Biochemist: What is the target, and where does the binder sit?

Structural biologist: It is a transferase hexapeptide protein from Comamonadaceae, or possibly one domain of it. The site spans several loops and the strands near its C-terminus. All structures and changes in binding here are computed, and none is confirmed by measurement.

Biochemist: We start from a 68-residue minibinder.

Target: MRFPVHVRGRSSMELGNGLATGVNVRLDATAIRDSPSVLRIGRHVQISESVHIGAIEKVVIGDHTLIASRVFISDHNCGNYQIPDAASSLDIPPAERPLSSMPVRIGCKVWLGEQVCILPGVTIGDGALVGANSVIAHDIASNSIAAGNPASVIRVFDASTQTWKGI

Starting binder: GPHEKFTPEETRILRELFAPAFYMTKKNAPGPISPEEAAKRVEKKMGGRMTPEVKKIFDEVRRELEAQ

Backbone model:
């Protein structure tokens, strides 16, 4: 790892062999339940400069995944905006709201472009390519190209024809 | 097929994705690696997903950054 790297909650992390980080990376694992690990990073993952990964329930990153600079990954929000009957009151300032979480899974051999933002609760399938500046609010299929805010799949790899098919 | 060629927007998305792999290799790795080694690692990870059309874009980005 290149310094400076901020690691908080190391006892709640599983970091695979061959992990490479750029400068100013922040790995933040603050377990809110009796869980042995809330952040798991596979083998031979590359995390570029100024990436921030925040985990309170579960964030998983598969082997050989490449995360470009200034990517943000979080399994939690201030408040609960995704579960209808548990929605937080908007009269409470954001910093005072209870945390809510939904697990994030990023597969193997995924490539996240610069400044991508991964929202709570999404799964990115193995081999997905995510364009720079995208906001991932929904699941991304394996072996696909996705981009935008919110991101959508624009191409899917068809192994039988060895081509990238349009949607 | 009907979407065989990447659109200009899709090409830009792939170019933006690939560019950091070459100039970031010296910033983000424990030691320096050449653009050739960076390309080899990406191609290995991509496997069959590095189709001729994608590789053309990837090689163009590599050449442009090597010329800087």
């Amino acid at each position: 790892m290149r310094f400076p790297v901020h690691v908080r909650g190391r006892s709640s992390m599983e970091l695979g062999n061959g992990l490479a980080t750029g400068v100013n990376v922040r790995l933040d694992a603050t377990a809110i339940r009796d869980s042995p690990s809330v952040l798991r990073i596979g083998r031979h993952v590359q995390i570029s400069e100024s990436v921030h990964i925040g985990a309170i329930e579960k964030v998983v990153i598969g082997d050989h995944t490449l995360i470009a600079s200034r990517v943000f990954i979080s399994d939690h929000n201030c408040g609960n905006y995704q579960i209808p009957d548990a929605a937080s009151s908007l009269d409470i300032p954001p910093a005072e709201r209870p945390l809510s979480s939904m697990p994030v899974r990023i597969g193997c051999k995924v490539w996240l472009g610069e400044q991508v933002c991964i929202l709570p609760g999404v799964t990115i399938g193995d081999g997905a390519l995510v364009g720079a500046n995208s906001v991932i609010a929904h699941d991304i299929a394996s072996n696909s190209i996705a981009a935008g805010n919110p991101a959508s799949v624009i191409r899917v790899f068809d192994a039988s024809t060895q081509t990238w098919k349009g949607i | 097929g009907p979407h065989e060629k990447f659109t200009p927007e899709e090409t830009r998305i792939l170019r933006e994705l690939f560019a950091p792999a070459f100039y970031m290799t010296k910033k983000n790795a424990p030691g320096p690696i050449s653009p050739e080694e960076a390309a080899k690692r990406v191609e290995k990870k991509m496997g069959g997903r590095m189709t001729p059309e994608v590789k053309k874009i990837f090689d163009e980005v590599r050449r442009e950054l090597e010329a800087q």

In the first trial, is Thr25His beneficial for engaging the target?

Structural biologist: The binder's Thr25, in helix 1, makes no steady target contact. The substitution is predicted to be inconsequential and is not kept. Histidine finds no partner either, which probably explains why.

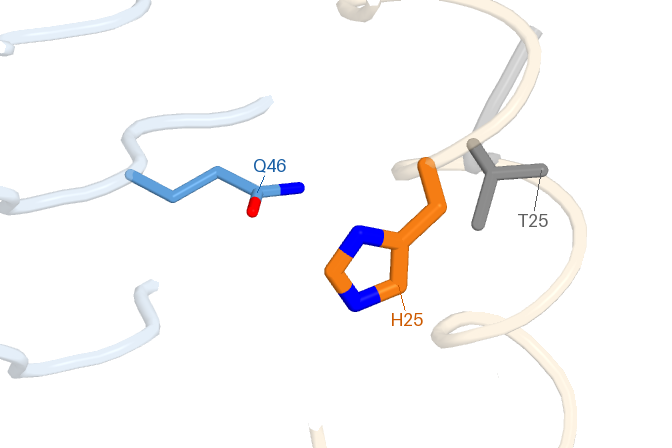
Thr25His near the target's Gln46, with the old side chain gray, the new one orange and target residues blue. Throughout, dashed lines are the polar contacts of just the one model drawn; the text counts only contacts that most of the models share.

Biochemist: Does Leu17Glu reduce the binder's hold?

Structural biologist: Leu17, in helix 1, rests against the target's Trp111 and Leu129. The predicted hold is greatly reduced, and no reliable pose emerges. Burying a charge against these nonpolar side chains is probably costly.

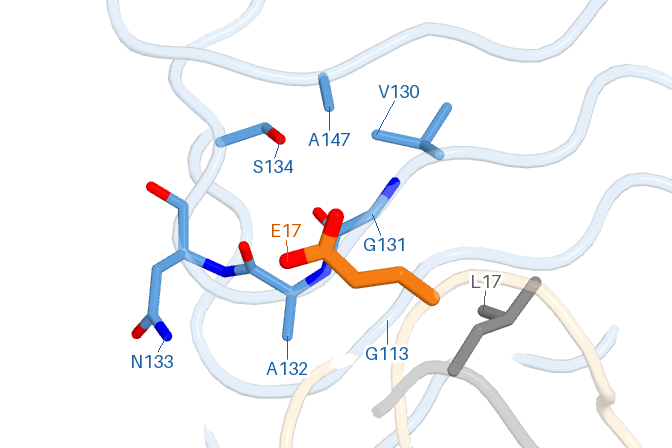
Leu17Glu overlaid on the earlier pose, near the target's Gly113, Val130, Gly131 and Ala132.

Biochemist: Suppose someone swaps in Met24Ala. Is that an upgrade?

Structural biologist: Met24, further along helix 1, lies against the target's Ser48 and Ala68. The prediction is a wash, so methionine stays. Alanine loses those contacts, and the binder's Lys45 stops packing on the target's His64, suggesting that these contacts contribute little.

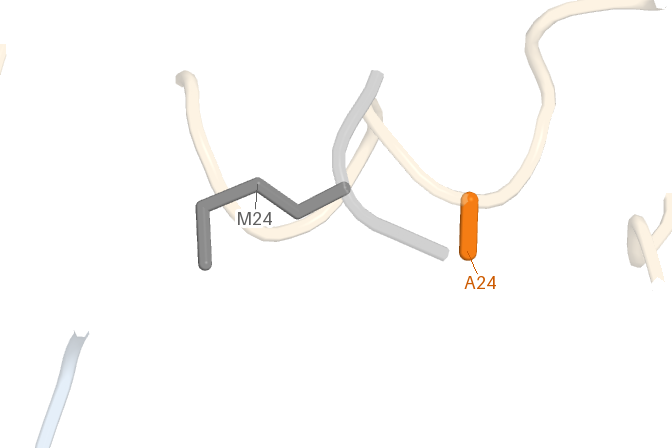
Met24Ala, with the old binder overlaid on the new pose and no target residue close enough to draw.

Biochemist: Do Glu4Leu, Glu10Gln, Leu17Ala and Thr51Ser together weaken or strengthen the grip?

Structural biologist: Glu4 grazes the target's Arg155, while Glu10 forms a salt bridge with it and touches Ile154. Leu17 meets Trp111 and Leu129, and Thr51 meets Phe157 and Trp164. The predicted grip weakens greatly, with no trustworthy pose. Losing the salt bridge or leucine's bulk could be responsible, but the effects cannot be separated.

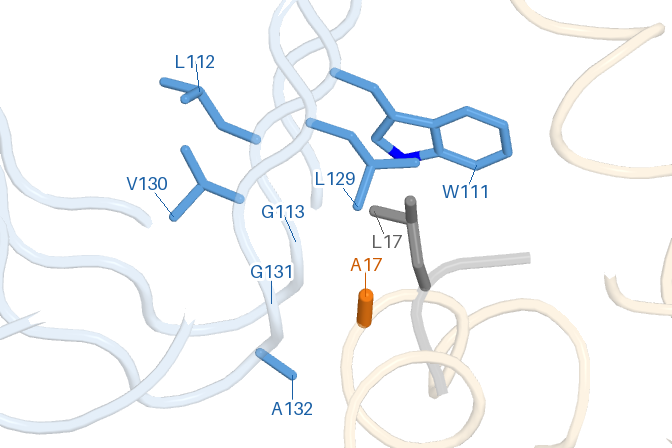
Leu17Ala near the target's Trp111, Leu129 and Val130.

Biochemist: Are His3Ala, Tyr23Asn, Val42Met and Thr51Phe beneficial as a set?

Structural biologist: His3 has no steady partner, and Tyr23 hydrogen-bonds to the target's Glu114. Val42, in helix 2, touches Trp111, and Thr51 sits in a loop against Phe157 and Trp164. The set is predicted to be highly detrimental, leaving the pose uncertain. A lost hydrogen bond or crowding by larger side chains might contribute.

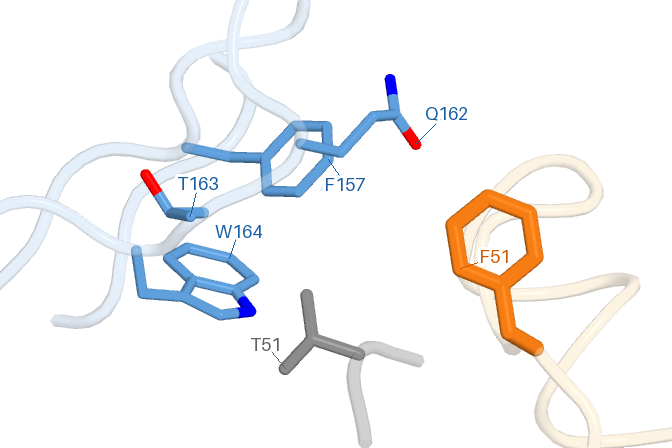
Thr51Phe overlaid on the earlier pose, near the target's Phe157 and Trp164.

Biochemist: Does Thr7Phe loosen the hold?

Structural biologist: Thr7, just before helix 1, only brushes the target's Arg155. The predicted hold is much looser, with no dependable pose. The contacts don't explain this. Threonine often caps the start of a helix, so the binder's own shape may suffer.

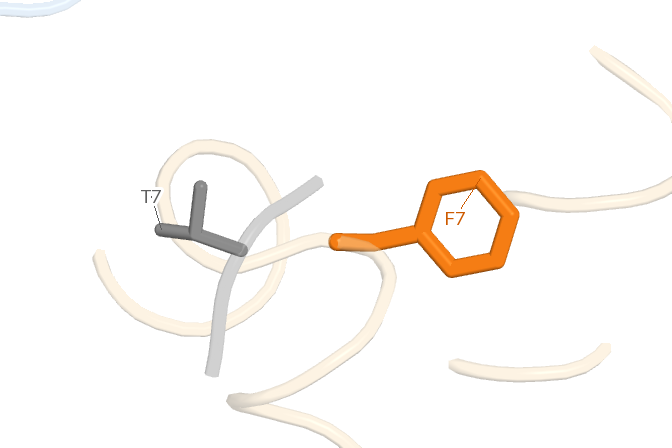
Thr7Phe overlaid on the earlier pose, with no target residue close enough to draw.

Biochemist: Would Lys5Tyr be an upgrade?

Structural biologist: Lys5, in the binder's opening loop, hydrogen-bonds through its backbone to the target's Arg155. The prediction is a large downgrade, without a convincing pose. Tyrosine could make the same backbone bond, so the cause is unclear.

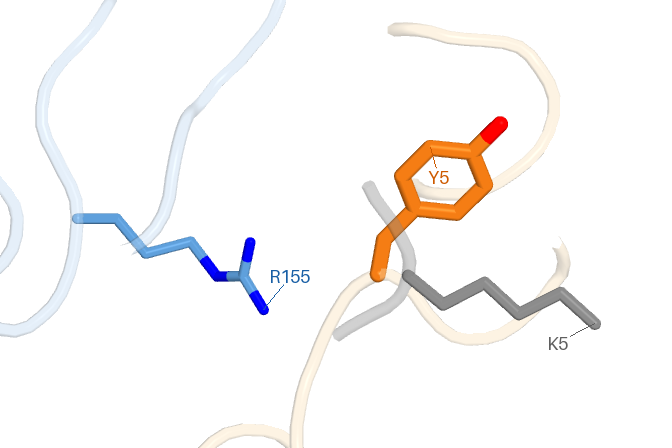
Lys5Tyr near the target's Arg155.

Biochemist: Does Lys45Leu weaken or strengthen the grip?

Structural biologist: Lys45, in helix 2, lies against the target's His64 and hydrogen-bonds to its backbone. Leucine strengthens the predicted grip, making this the best design so far and the base for what follows. It nestles against the target's Leu66, Lys109 and Trp111. Covering that largely nonpolar surface probably outweighs the lost hydrogen bond.

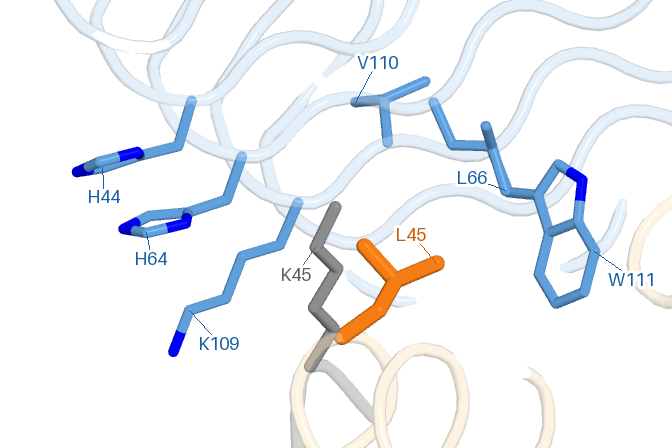
Lys45Leu among the target's His64, Leu66, Lys109 and Trp111.

Biochemist: Is Lys5Phe beneficial?

Structural biologist: Lys5 again offers its backbone bond to the target's Arg155. The substitution is predicted to be highly detrimental relative to the best design so far. That bond survives, but the pose shifts. The binder's Met24 and Pro30 gain contacts, while its Arg49 loses a hydrogen bond to the target's Lys109 backbone. Both aromatics fare badly here, perhaps because a ring disturbs how the loop sits.

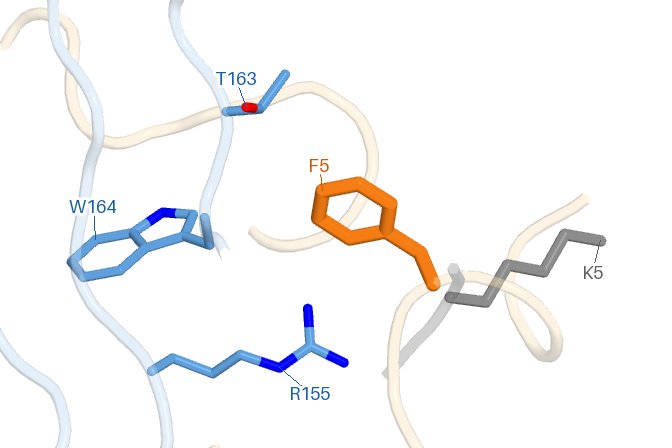
Lys5Phe near the target's Arg155, Thr163 and Trp164.

Biochemist: Does Arg49Met reduce the hold?

Structural biologist: Arg49, in the loop after helix 2, hydrogen-bonds to the backbones of the target's Lys109 and Gly127. It lies against Gly127, Phe157 and Trp164, and its own backbone bonds to Trp164. The predicted hold is essentially unaffected, so arginine stays. Methionine keeps the packing and the Trp164 bond and adds Asn143, which may offset the lost hydrogen bonds. Elsewhere, the binder's Met24 gains contacts and its Leu45 loses some.

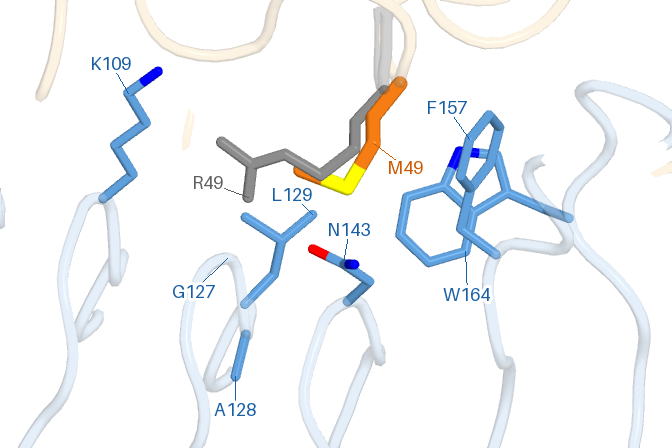
Arg49Met near the target's Gly127, Asn143, Phe157 and Trp164.

Biochemist: Suppose we combine Pro2Asp, Leu14Phe, Arg41Pro and Met46Gln. An upgrade?

Structural biologist: Pro2 makes a backbone-to-backbone hydrogen bond with the target's Gly166. Leu14 skims Leu129 and Ile145, Arg41 skims Gln46, and Met46 rests on Leu129. A large downgrade is predicted, with no reliable pose. Proline may disrupt helix 2, and glutamine may suit Leu129 poorly, but neither is isolated.

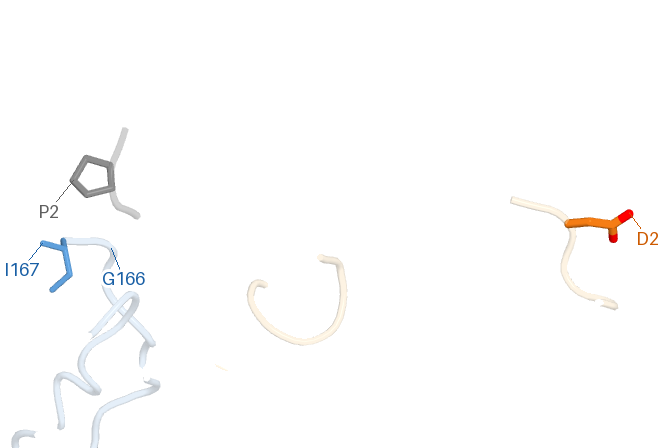
Pro2Asp overlaid on the earlier pose, near the target's Gly166 and Ile167.

Biochemist: Do Glu10Leu, Ala21Arg, Lys26Glu and Leu45Ile weaken or strengthen the grip?

Structural biologist: Glu10 pairs with the target's Arg155, Ala21 sits against Trp111, Lys26 grazes Arg2, and Leu45 covers Leu66, Lys109 and Trp111. The predicted grip is far weaker and the pose unresolved. Leucine cannot form the salt bridge, and arginine may not fit in alanine's space, though any of the substitutions could contribute.

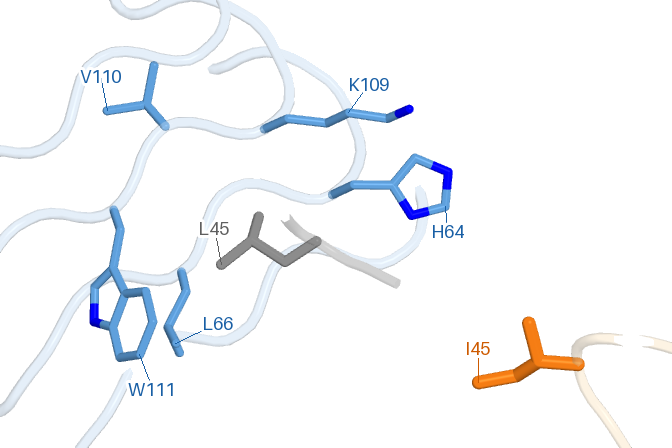
Leu45Ile overlaid on the earlier pose, near the target's Leu66, Lys109 and Trp111.

Biochemist: Are Phe6Glu, Leu14Lys, Val42Met and Met46Phe beneficial together?

Structural biologist: Phe6, in the opening loop, lies against the target's Ile145, Arg155 and Trp164. Leu14 brushes Leu129 and Ile145, Val42 touches Trp111, and Met46 touches Leu129. They are predicted to be very detrimental, with no credible pose. New charges beside nonpolar surface are one possible cause, and crowding is another.

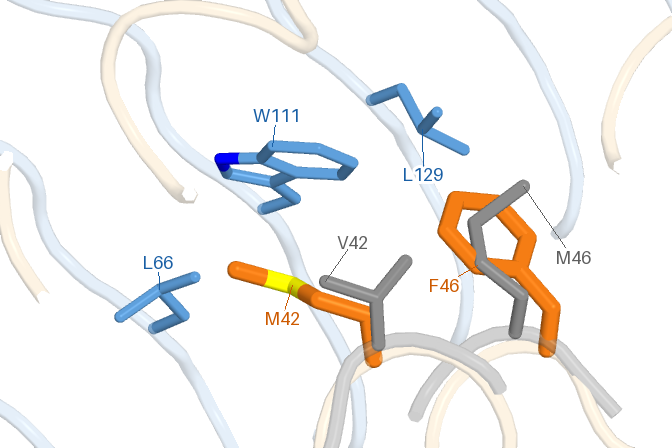
Val42Met and Met46Phe near the target's Leu66, Trp111 and Leu129.

Biochemist: Do Glu4Trp, Ala21Leu, Lys27Trp and Arg49Leu reduce the hold?

Structural biologist: Glu4's backbone now bonds to the target's Arg155. Ala21 touches Trp111, Lys27 grazes Arg2, and Arg49 meets Lys109, Gly127, Phe157 and Trp164. Yes, the predicted hold is reduced. The binder's Leu21 adds contact with Leu66 and its Trp27 reaches Gln46, but Trp4 loses the backbone bond and Leu49 loses Lys109 and Gly127. The binder's Leu45 also leaves Trp111, and its Met46 moves there from Leu129. Added bulk may unsettle the fit.

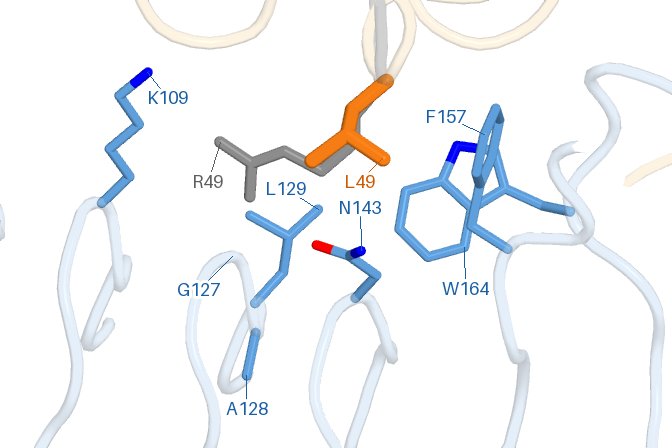
Arg49Leu near the target's Gly127, Asn143, Phe157 and Trp164.

Biochemist: Would Phe6Tyr, Glu10Tyr, Arg41Lys and Met46Arg be an upgrade?

Structural biologist: Phe6 touches the target's Ile145, Arg155 and Trp164, Glu10 pairs with Arg155, Arg41 brushes Gln46, and Met46 meets Leu129. The prediction is a steep downgrade, with no dependable pose. Removing the salt bridge and placing a charge beside Leu129 are both plausible causes.

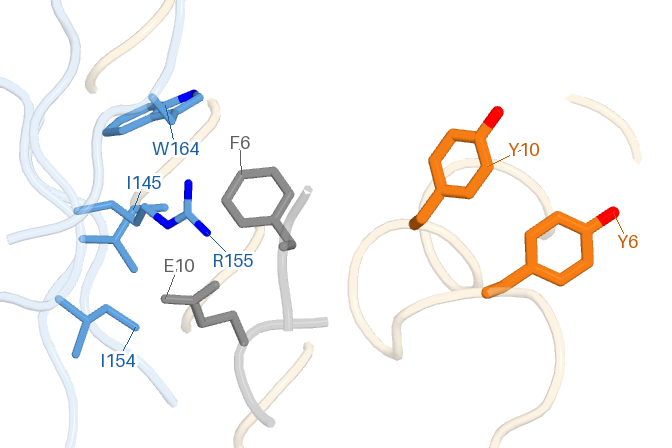
Phe6Tyr and Glu10Tyr overlaid on the earlier pose, near the target's Ile145, Ile154, Arg155 and Trp164.

Biochemist: Does Lys27Arg weaken or strengthen the grip?

Structural biologist: Lys27, late in helix 1, makes only glancing contact with the target's Arg2. The predicted grip is essentially unchanged, so lysine stays. Arginine merely brushes the target's Leu19, probably trading one marginal contact for another.

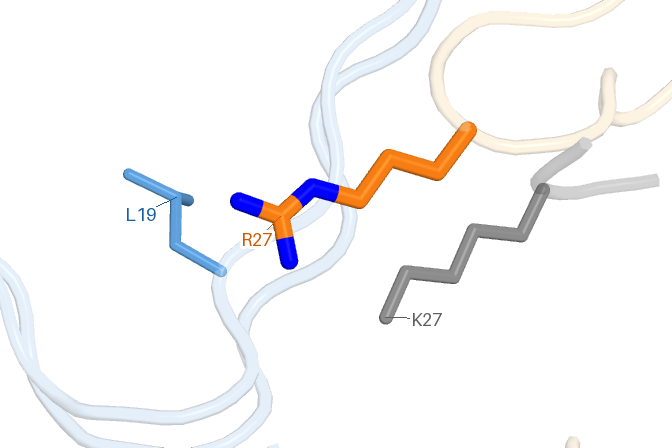
Lys27Arg near the target's Leu19.

Biochemist: Are Phe22Leu, Lys27Arg, Arg49Met and Thr51Ile beneficial together?

Structural biologist: Phe22 has no steady partner, and Lys27 grazes the target's Arg2. Arg49 and Thr51 both lie against Phe157 and Trp164, with Arg49 also bonding to Lys109 and Gly127. Yes, the set is predicted to be beneficial and becomes the best design so far.

Leu22 still has no steady partner. Arg27 forms a salt bridge with the target's Glu49, though it also lies against the like-charged Arg2. Met49 and Ile51 cover Phe157 and Trp164, and Met49 also meets Gly127 and Asn143. The binder's Leu17, Pro20 and Met24 gain contacts too. Nonpolar side chains plausibly suit that aromatic patch, but Lys27Arg and Arg49Met are each neutral alone, and no single substitution can be credited.

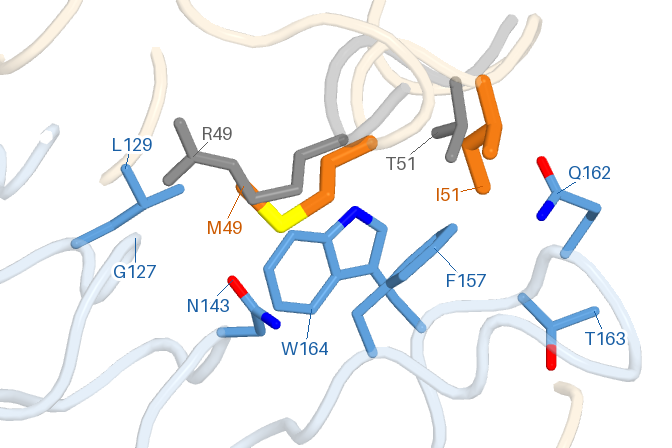
Arg49Met and Thr51Ile near the target's Gly127, Asn143, Phe157 and Trp164.

Biochemist: Which design is best overall?

Structural biologist: That one, carrying Phe22Leu, Lys27Arg, Lys45Leu, Arg49Met and Thr51Ile. It is predicted to bind far better than the start, with a confidently modelled interface.

Final binder: GPHEKFTPEETRILRELFAPALYMTKRNAPGPISPEEAAKRVEKLMGGMMIPEVKKIFDEVRRELEAQ

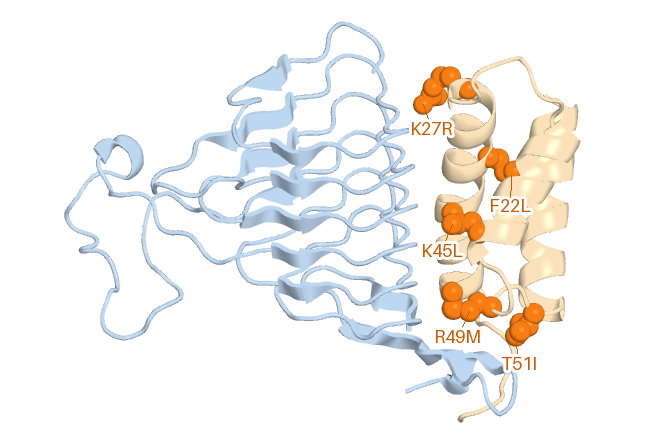
The final complex, with the target pale blue, the binder pale orange and side chains that differ from the start as orange spheres.

Biochemist: What does this target want from a binder?

Structural biologist: The predictions favor nonpolar cover over the target's Trp111, Leu129 and Leu66. The binder's Leu17 and Leu45 have the clearest support, joined by Phe18, Ala21, Val42 and Met46. The target's Phe157 and Trp164 accept Met49 and Ile51, with Phe6 also against Trp164. The target's Arg155 is met by the binder's acidic Glu10 and the backbone of positions 4 and 5, although Glu10 is never changed alone.

The predictions argue against a charge like glutamate at binder position 17, aromatic rings at position 5 and phenylalanine at position 7. Combinations that remove the Arg155 salt bridge or add bulk beside Trp111 also fare poorly, while the single substitutions at 24, 25 and 27 make little difference.